# Substitutions in a nanobody against a DUF3253 protein

The target is a bacterial DUF3253 domain-containing protein.

Target sequence: MTALKPTDAQLRDALLAKAAARRPGTTFCPSEVARDLAADWRPLMEPLRHAARELARDGRLRVTQKGGPLDAEVPWQGPIRLSLA

Starting nanobody, numbered sequentially along the chain: EVQLVESGGGLVQPGGSLRLSCAASGFSISFAFMSWVRQAPGKGLEWIGRISISGTLDYNPSLKSLVTISRDNSKNTLYLQMNSLRAEDTATYYCAKDRPTIKAGYFIFYMDYWGQGTTVTVSS

Predicted complex (target, then binder):
């Protein structure tokens, strides 16, 4: 029963929980977390990408694209992959 | 190897305060959900609260006014501050490393590593 929109803290913890549960050396897409959180998951994509950027700035997540690292301080375009930093 | 060692228990008078420690090794607490749980003599386990990976705190509503959970990542140590202690708070206190799963939109936790516990006795 979720009567409220997920908070930024809940989004960060969901990303970190997914990352912590995965085998070392594997990555996941933010959409996997969005789908865990809601049936109507697409509106969560931008908030989750924002949370992922903040976590990357904090050194908590590693963000990659096409196998290469992305800088948290530049705009991200296209699909990203996440893992524990 | 994951290990958790609680300390700081002892005898305290009603109304007193006590801070328990949980020293973790084999993993970093900054990347784990961690819980405190207690068991009063002859009673079942009672969940006290949890600190999330991001630092968000979640407490058993019946205990929320009495306890504060914190951590010091540089010491890899989890803390439980207890205030205004009562005889009913006499228990063995355990810390646990939680394993989170998201299912049907909710976190589900399984406490897969536990410490040996530290005993708190609240008595006049």
């Amino acid at each position: 029963m979720t009567a409220l929109k997920p908070t930024d803290a809940q989004l960060r913890d969901a990303l970190l929980a997914k990352a912590a549960a995965r085998r070392p050396g594997t990555t996941f897409c933010p959409s996997e977390v969005a789908r865990d959180l809601a049936a109507d998951w697409r509106p969560l994509m931008e908030p989750l990408r924002h949370a992922a950027r903040e976590l990357a700035r904090d050194g908590r997540l590693r963000v990659t694209q096409k196998g290469g690292p992305l800088d948290a301080e530049v705009p991200w375009q296209g699909p990203i992959r996440l893992s524990l930093a | 190897e994951v290990q958790l060692v609680e300390s700081g228990g002892g005898l305290v008078q009603p109304g007193g305060s006590l801070r328990l420690s949980c020293a973790a090794s084999g993993f970093s607490i900054s990347f784990a959900f961690m819980s405190w749980v207690r068991q009063a003599p002859g009673k079942g386990l009672e969940w006290i609260g949890r600190i999330s990976i991001s630092g968000t705190l979640d407490y058993n509503p019946s205990l929320k006014s009495l306890v504060t959970i914190s951590r010091d990542n540089s010491k890899n140590t989890l803390y439980l501050q207890m205030n205004s202690l009562r005889a009913e708070d006499t228990a063995t206190y355990y810390c646990a490393k939680d394993r989170p799963t998201i299912k049907a939109g909710y976190f589900i936790f399984y406490m897969d590593y536990w410490g040996q516990g530290t005993t708190v006795t609240v008595s006049s």

All structures and outcomes come from a computer model's view of the interface, with nothing measured in a lab.

## 1. Phenylalanine 107 to serine

Changing the nanobody's phenylalanine 107 to serine sharply decreases predicted affinity. Phe107, in the CDR3 loop, rests against the target's Asp13 and Ala14, and with serine there the model cannot place the nanobody reliably. A small hydroxyl side chain probably cannot cover the stretch of helix that the ring does. The starting sequence remains the best design so far.

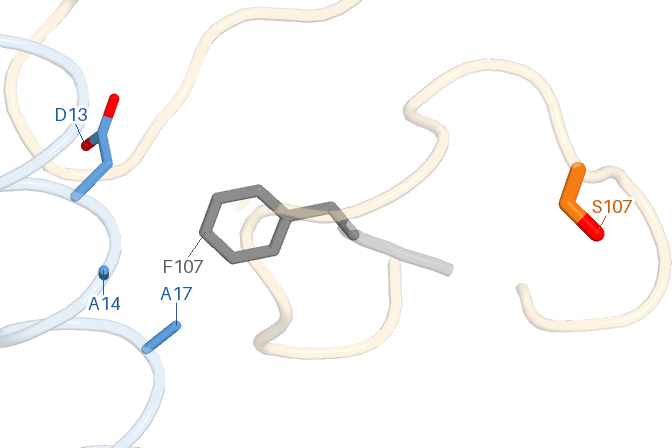
Phenylalanine 107 to serine, overlaid on the earlier pose, with the old side chain gray, the new one orange and target Asp13, Ala14 and Ala17 blue. The close-ups each come from a single predicted structure, whose polar contacts are dashed; the discussion ignores those that don't recur across predictions.

## 2. Isoleucine 53 to aspartate

Substituting isoleucine 53 to aspartate in CDR2 causes a large decrease in predicted affinity. Ile53 lies against the target's Leu16 and Ala17, while the aspartate design has no dependable bound arrangement. The likely cost is pulling a charged group out of water and onto a nonpolar patch. Isoleucine stays.

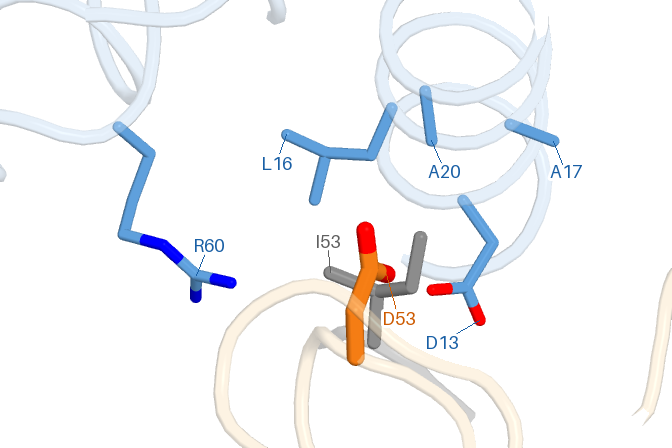
Isoleucine 53 to aspartate, overlaid on the earlier pose, near target Asp13, Leu16, Ala17 and Arg60.

## 3. Phenylalanine 31 to asparagine and tyrosine 106 to phenylalanine

This design combines phenylalanine 31 to asparagine with tyrosine 106 to phenylalanine, and predicted affinity increases. In CDR1, Phe31 leans on the target's Arg60 and Leu84. Asn31 keeps the Leu84 contact and forms a hydrogen bond with Arg60, a natural partner for an amide oxygen. In CDR3, Tyr106 has no consistent contact, and Phe106 only grazes target Met1.

The hydrogen bond is a plausible explanation, but neither substitution is tested alone, so neither can take the credit. Both are carried forward in the best design so far.

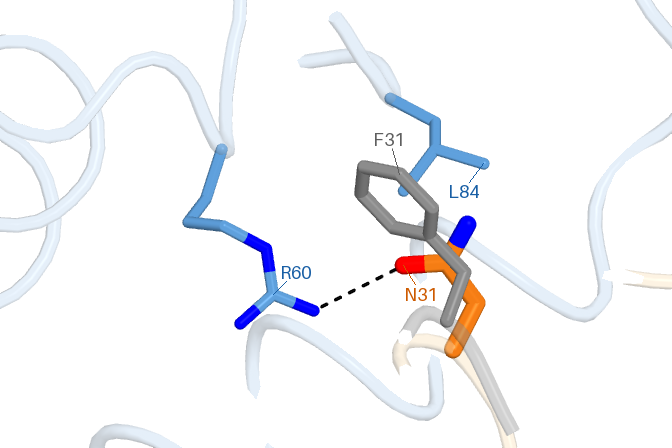
Phenylalanine 31 to asparagine, beside target Arg60 and Leu84.

## 4. Asparagine 31 to aspartate

Taking the nanobody's asparagine 31 to aspartate decreases predicted affinity. The hydrogen bond to target Arg60 becomes a salt bridge, but the contact with target Leu84 disappears. Pairing opposite charges looks attractive, yet it may not repay the lost packing and the cost of stripping water from a carboxylate. Asn31 is kept.

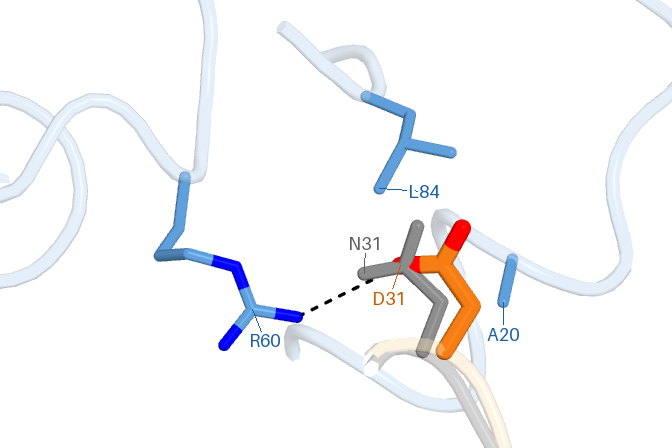
Asparagine 31 to aspartate, with target Ala20, Arg60 and Leu84.

## 5. Isoleucine 102 to arginine

With isoleucine 102 to arginine in CDR3, predicted affinity decreases steeply. Ile102 nestles among the target's Ala14, Asp36 and Leu37. Arginine could in principle pair with that aspartate, but the model finds no convincing complex. The site seems to suit a compact hydrophobic group better than a long, charged one, and Ile102 stays.

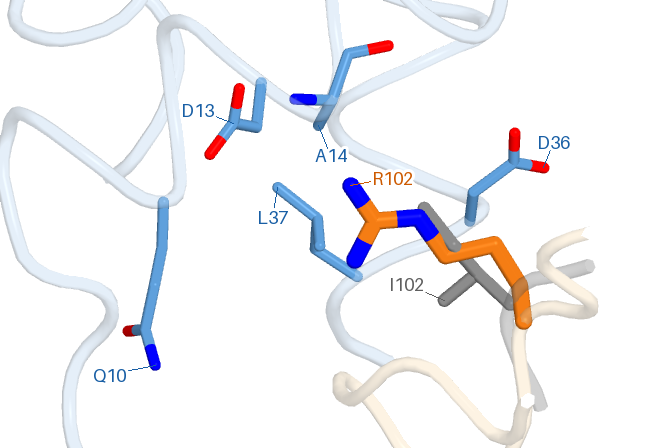
Isoleucine 102 to arginine, near target Ala14, Asp36 and Leu37.

## 6. Isoleucine 53 to leucine

Changing isoleucine 53 to leucine increases predicted affinity. In the best design so far, the nanobody's Ile53 touches target Leu16 and Ala17 and makes a backbone hydrogen bond to target Asp13. Leu53 keeps the Asp13 and Leu16 interactions, gives up Ala17 and adds a backbone hydrogen bond to target Arg60. Moving the side chain's branch one carbon outward may let the backbone settle more favorably.

There are apparent costs elsewhere: the nanobody's Ile102 loses contact with target Ala14, and its framework Arg71 comes near the similarly charged target Arg60. The balance still favors Leu53, which is carried forward.

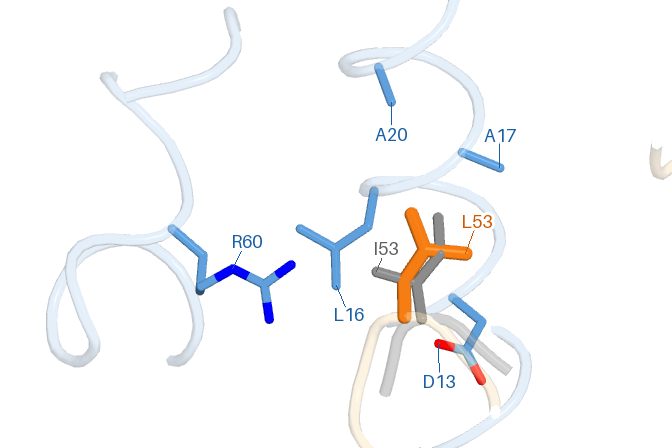
Isoleucine 53 to leucine, among target Asp13, Leu16, Ala17 and Arg60.

## 7. Proline 100 to glycine and phenylalanine 107 to proline

Two CDR3 substitutions, proline 100 to glycine and phenylalanine 107 to proline, together decrease predicted affinity. Position 100 brushes target Ala17 with either residue, whereas Pro107 loses the ring's contacts with target Asp13 and Ala14.

The effects spread. The nanobody's Phe33 leaves target Asp13, and its Ile102 trades target Asp36 for Ala14. Its Ala104 and Gly105 gain backbone-to-backbone hydrogen bonds with target Asp36 and Leu37, respectively. These bonds apparently fail to offset the lost aromatic packing, though glycine's flexibility could also contribute. Neither substitution is kept.

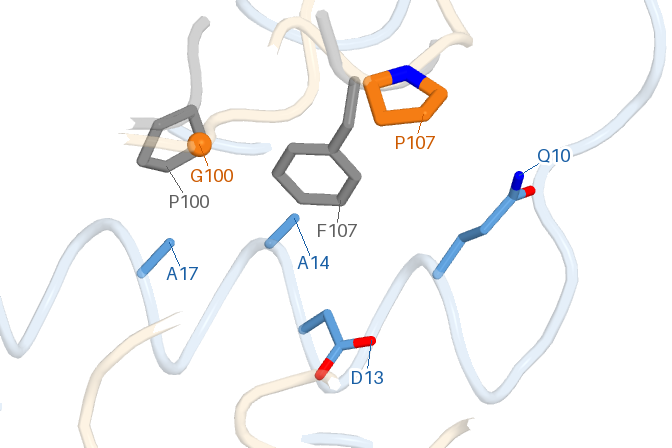
Phenylalanine 107 to proline and proline 100 to glycine, with target Gln10, Asp13, Ala14 and Ala17.

## 8. Serine 54 to glycine

Trimming serine 54 to glycine in CDR2 decreases predicted affinity. Ser54 hydrogen-bonds to the target's Asp13 through both its backbone and its side chain, and glycine retains only the backbone bond. This simple comparison suggests that the hydroxyl itself is useful, although a looser loop may play a part. Ser54 remains.

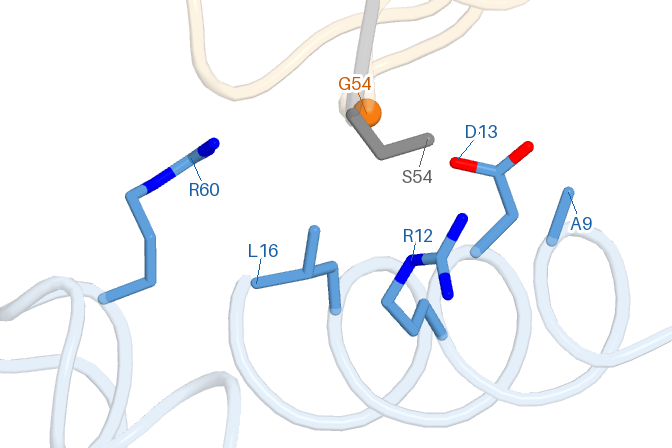
Serine 54 to glycine, near target Arg12, Asp13 and Leu16.

## 9. Lysine 103 to isoleucine

The substitution of lysine 103 to isoleucine leaves predicted affinity essentially unchanged. Neither residue at this CDR3 position makes a lasting contact with the target, which probably explains why exchanging a charge for a hydrocarbon matters so little. The best design so far keeps Lys103.

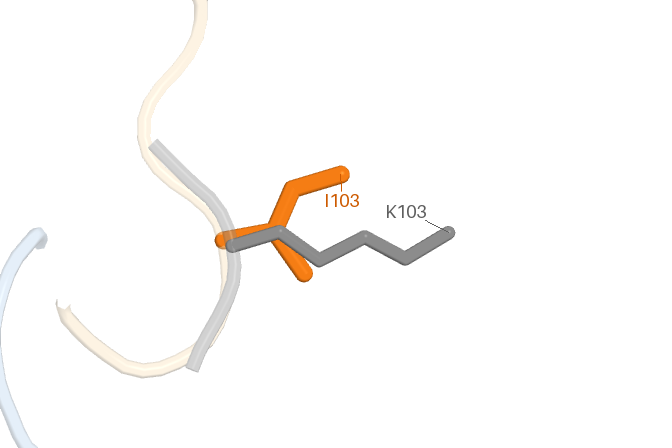
Lysine 103 to isoleucine, with no target residue near enough to be drawn.

## 10. Serine 52 to histidine and alanine 104 to methionine

When serine 52 to histidine is paired with alanine 104 to methionine, predicted affinity decreases greatly. In CDR2, His52 preserves serine's hydrogen bond to target Asp13 and also presses against that residue. In CDR3, Ala104 has no regular partner, while Met104 lightly touches target Met1, Leu4 and Leu37.

Neither position loses a contact, so the contacts do not explain the result. Crowding around target Asp13 is possible, but the two effects cannot be separated. Both substitutions are dropped.

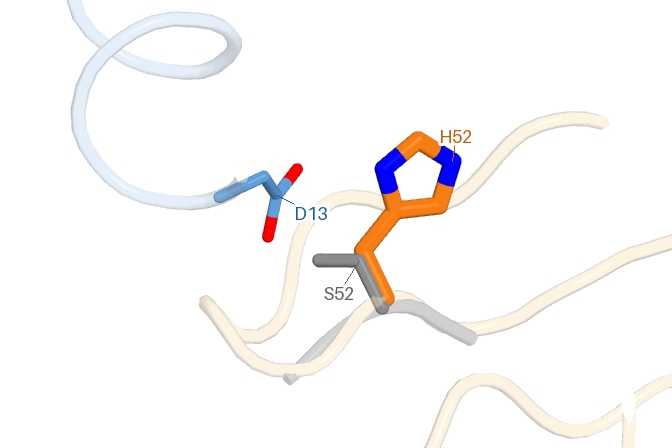
Serine 52 to histidine, beside target Asp13.

## 11. Leucine 53 to asparagine

Converting the nanobody's leucine 53 to asparagine strongly decreases predicted affinity. Leu53 sits against target Leu16, with backbone hydrogen bonds to target Asp13 and Arg60, whereas the placement of the asparagine design is uncertain. Asparagine resembles leucine in shape but is polar. Together with the aspartate in design 2, this points to a need for a hydrophobic side chain, and Leu53 is retained.

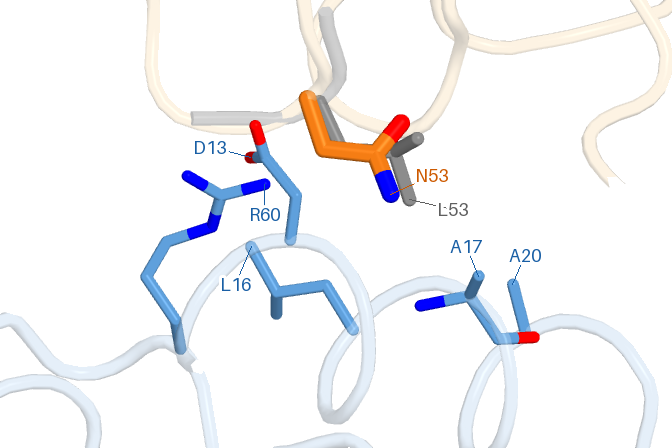
Leucine 53 to asparagine, with target Asp13, Leu16, Ala17 and Arg60.

## 12. Asparagine 31 to aspartate, alongside Leu53

Here asparagine 31 to aspartate is made in the nanobody carrying Leu53, and predicted affinity again decreases. In this background, Asn31 contacts only the target's Leu84. Aspartate exchanges that contact for a salt bridge with target Arg60. Seeing the same outcome in both backgrounds strengthens the inference that a neutral amide suits this spot better than a charge. Asn31 stays.

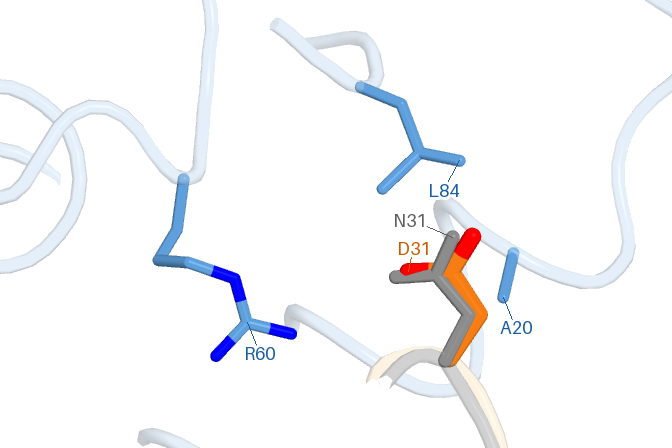
Asparagine 31 to aspartate, near target Ala20, Arg60 and Leu84.

## 13. Serine 30 to aspartate and serine 54 to leucine

Combining serine 30 to aspartate with serine 54 to leucine brings a large decrease in predicted affinity. Beforehand, Ser30 in CDR1 makes a backbone hydrogen bond to target Arg60, and Ser54 in CDR2 bonds to target Asp13. Afterward, there is no trustworthy complex to inspect. Leucine removes the hydroxyl that design 8 suggests is useful, but its bulk or the new charge at position 30 could also be responsible. Both serines are kept.

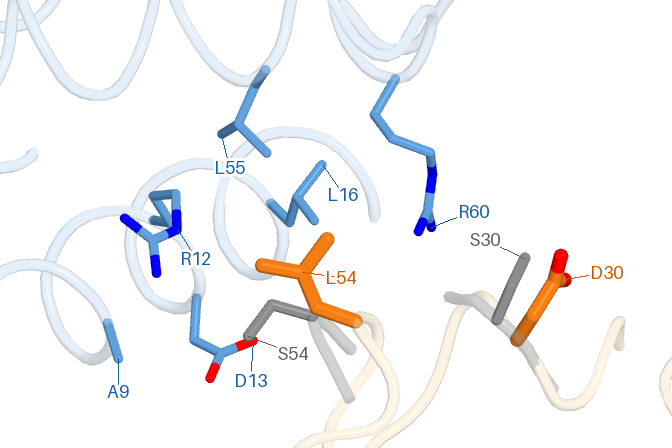
Serine 54 to leucine and serine 30 to aspartate, with target Arg12, Asp13, Leu16 and Arg60.

## 14. Phenylalanine 33 to tryptophan

Enlarging phenylalanine 33 to tryptophan in CDR1 sharply decreases predicted affinity. Phe33 lies against the target's Asp13, and with tryptophan the model no longer settles on a binding mode. Although both residues are aromatic, the larger indole may not fit where the phenyl ring does. The substitution is discarded.

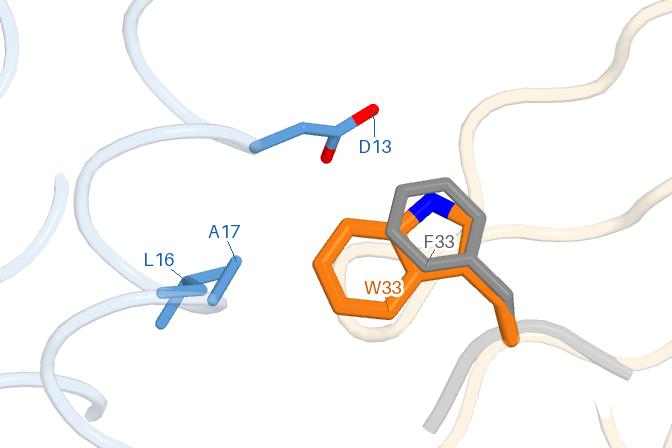
Phenylalanine 33 to tryptophan, beside target Asp13, Leu16 and Ala17.

## 15. Serine 52 to threonine

The nanobody's serine 52 to threonine substitution adds just a methyl group, and predicted affinity decreases steeply. Thr52 keeps the hydrogen bond to target Asp13 and adds packing against it, so the contacts alone do not account for the decrease. Histidine shows the same pattern in design 10, which suggests that extra bulk here crowds the interface even when the hydrogen bond survives. Ser52 stays.

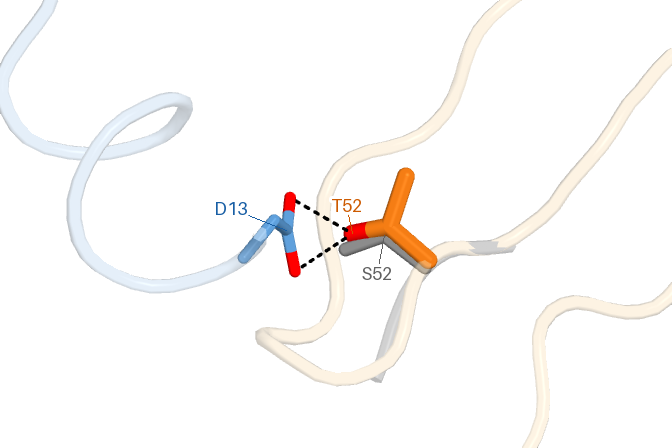
Serine 52 to threonine, next to target Asp13.

## 16. Serine 54 to methionine

With serine 54 to methionine in CDR2, predicted affinity decreases. Met54 keeps the backbone hydrogen bond to target Asp13 and spreads across the target's Arg12, Asp13, Leu16 and Leu55, but it loses serine's side-chain bond. As with glycine, the missing hydroxyl is a likely cause, and covering more surface does not appear to replace it. Serine is retained.

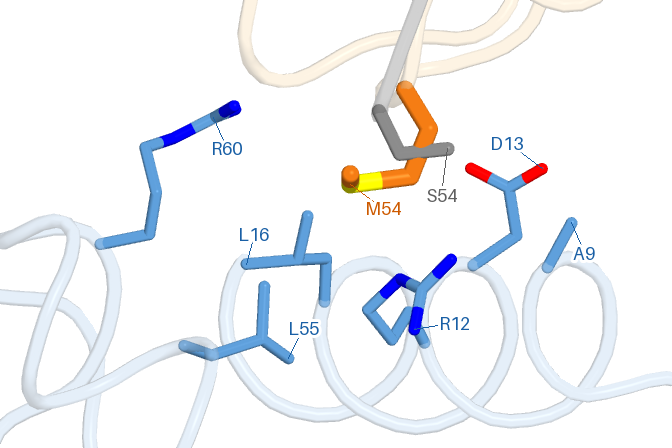
Serine 54 to methionine, among target Arg12, Asp13, Leu16 and Leu55.

## 17. Phenylalanine 33 to lysine and phenylalanine 106 to methionine

A design with phenylalanine 33 to lysine and phenylalanine 106 to methionine shows greatly decreased predicted affinity. In the best design so far, the nanobody's Phe33 contacts target Asp13 and its Phe106 contacts target Leu4. With both rings gone, the model cannot position the nanobody with any certainty. Lysine might be expected to pair with target Asp13, but no benefit is evident. Design 14 suggests that position 33 is sensitive, though either substitution could contribute here. Neither is carried forward.

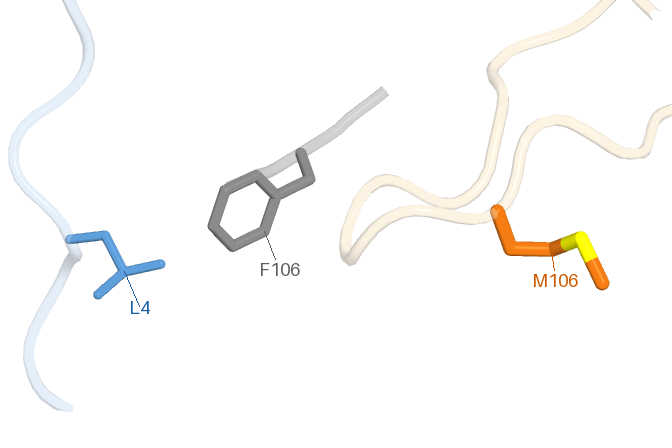
Phenylalanine 106 to methionine, overlaid on the earlier pose, beside target Leu4.

## 18. Proline 100 to alanine

Changing proline 100 to alanine in CDR3 increases predicted affinity. Pro100 only skims the target's Ala17, and Ala100 makes no persistent contact, so direct interactions do not explain the gain. Removing proline's backbone constraint may help the rest of the loop sit against the target. Ala100 is kept.

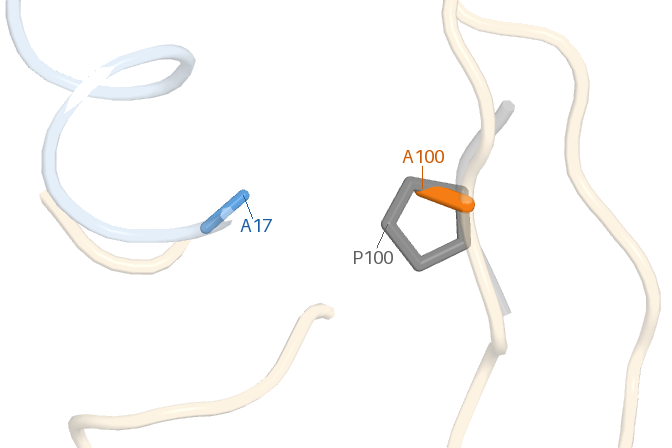
Proline 100 to alanine, near target Ala17.

## The best design and what this target wants

Design 18 is the best overall. It differs from the start by phenylalanine 31 to asparagine, isoleucine 53 to leucine, proline 100 to alanine and tyrosine 106 to phenylalanine. Its predicted affinity is far higher than that of the starting nanobody, and its interface is modelled with moderate confidence.

Final nanobody sequence: EVQLVESGGGLVQPGGSLRLSCAASGFSISNAFMSWVRQAPGKGLEWIGRISLSGTLDYNPSLKSLVTISRDNSKNTLYLQMNSLRAEDTATYYCAKDRATIKAGFFIFYMDYWGQGTTVTVSS

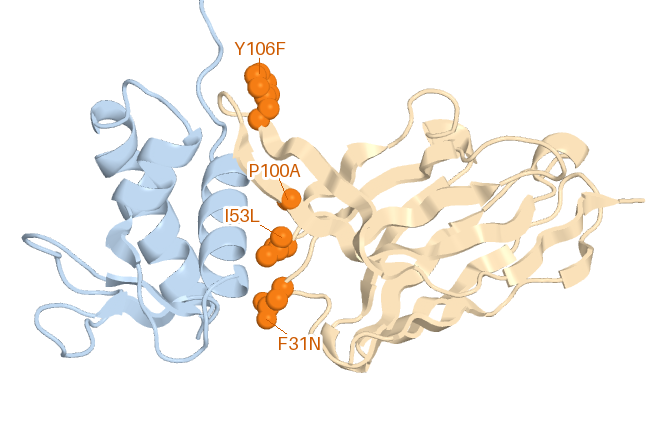
The final complex, with the target pale blue, the nanobody pale orange and the side chains that differ from the start shown as orange spheres.

The predictions favor a binder that meets the target's helical Asp13 with small hydrogen-bonding side chains, namely serines at positions 52 and 54. Between them, position 53 needs a hydrophobic residue against target Leu16, and leucine is the best of those tried. The target's Arg60 is engaged by backbone hydrogen bonds with the nanobody's Ser30 and Leu53, and by a neutral Asn31 that also touches target Leu84.

In CDR3, the predictions favor hydrophobic Ile102 against target Ala14, Asp36 and Leu37, and aromatic Phe107 over target Asp13 and Ala14. Alanine is preferred to proline at position 100, while position 103 accepts either lysine or isoleucine. The nanobody's Phe33 also seems worth keeping, since both designs that replace it fare much worse, although it is not among the final design's steady contacts.

The predictions argue against polar side chains at 53, arginine at 102, loss of the ring at 107, extra bulk at 33 or 52, and loss of the hydroxyl at 54. They also caution against judging a substitution by the contacts it adds: both the salt bridge from Asp31 and the broader packing of Met54 come with lower predicted affinity.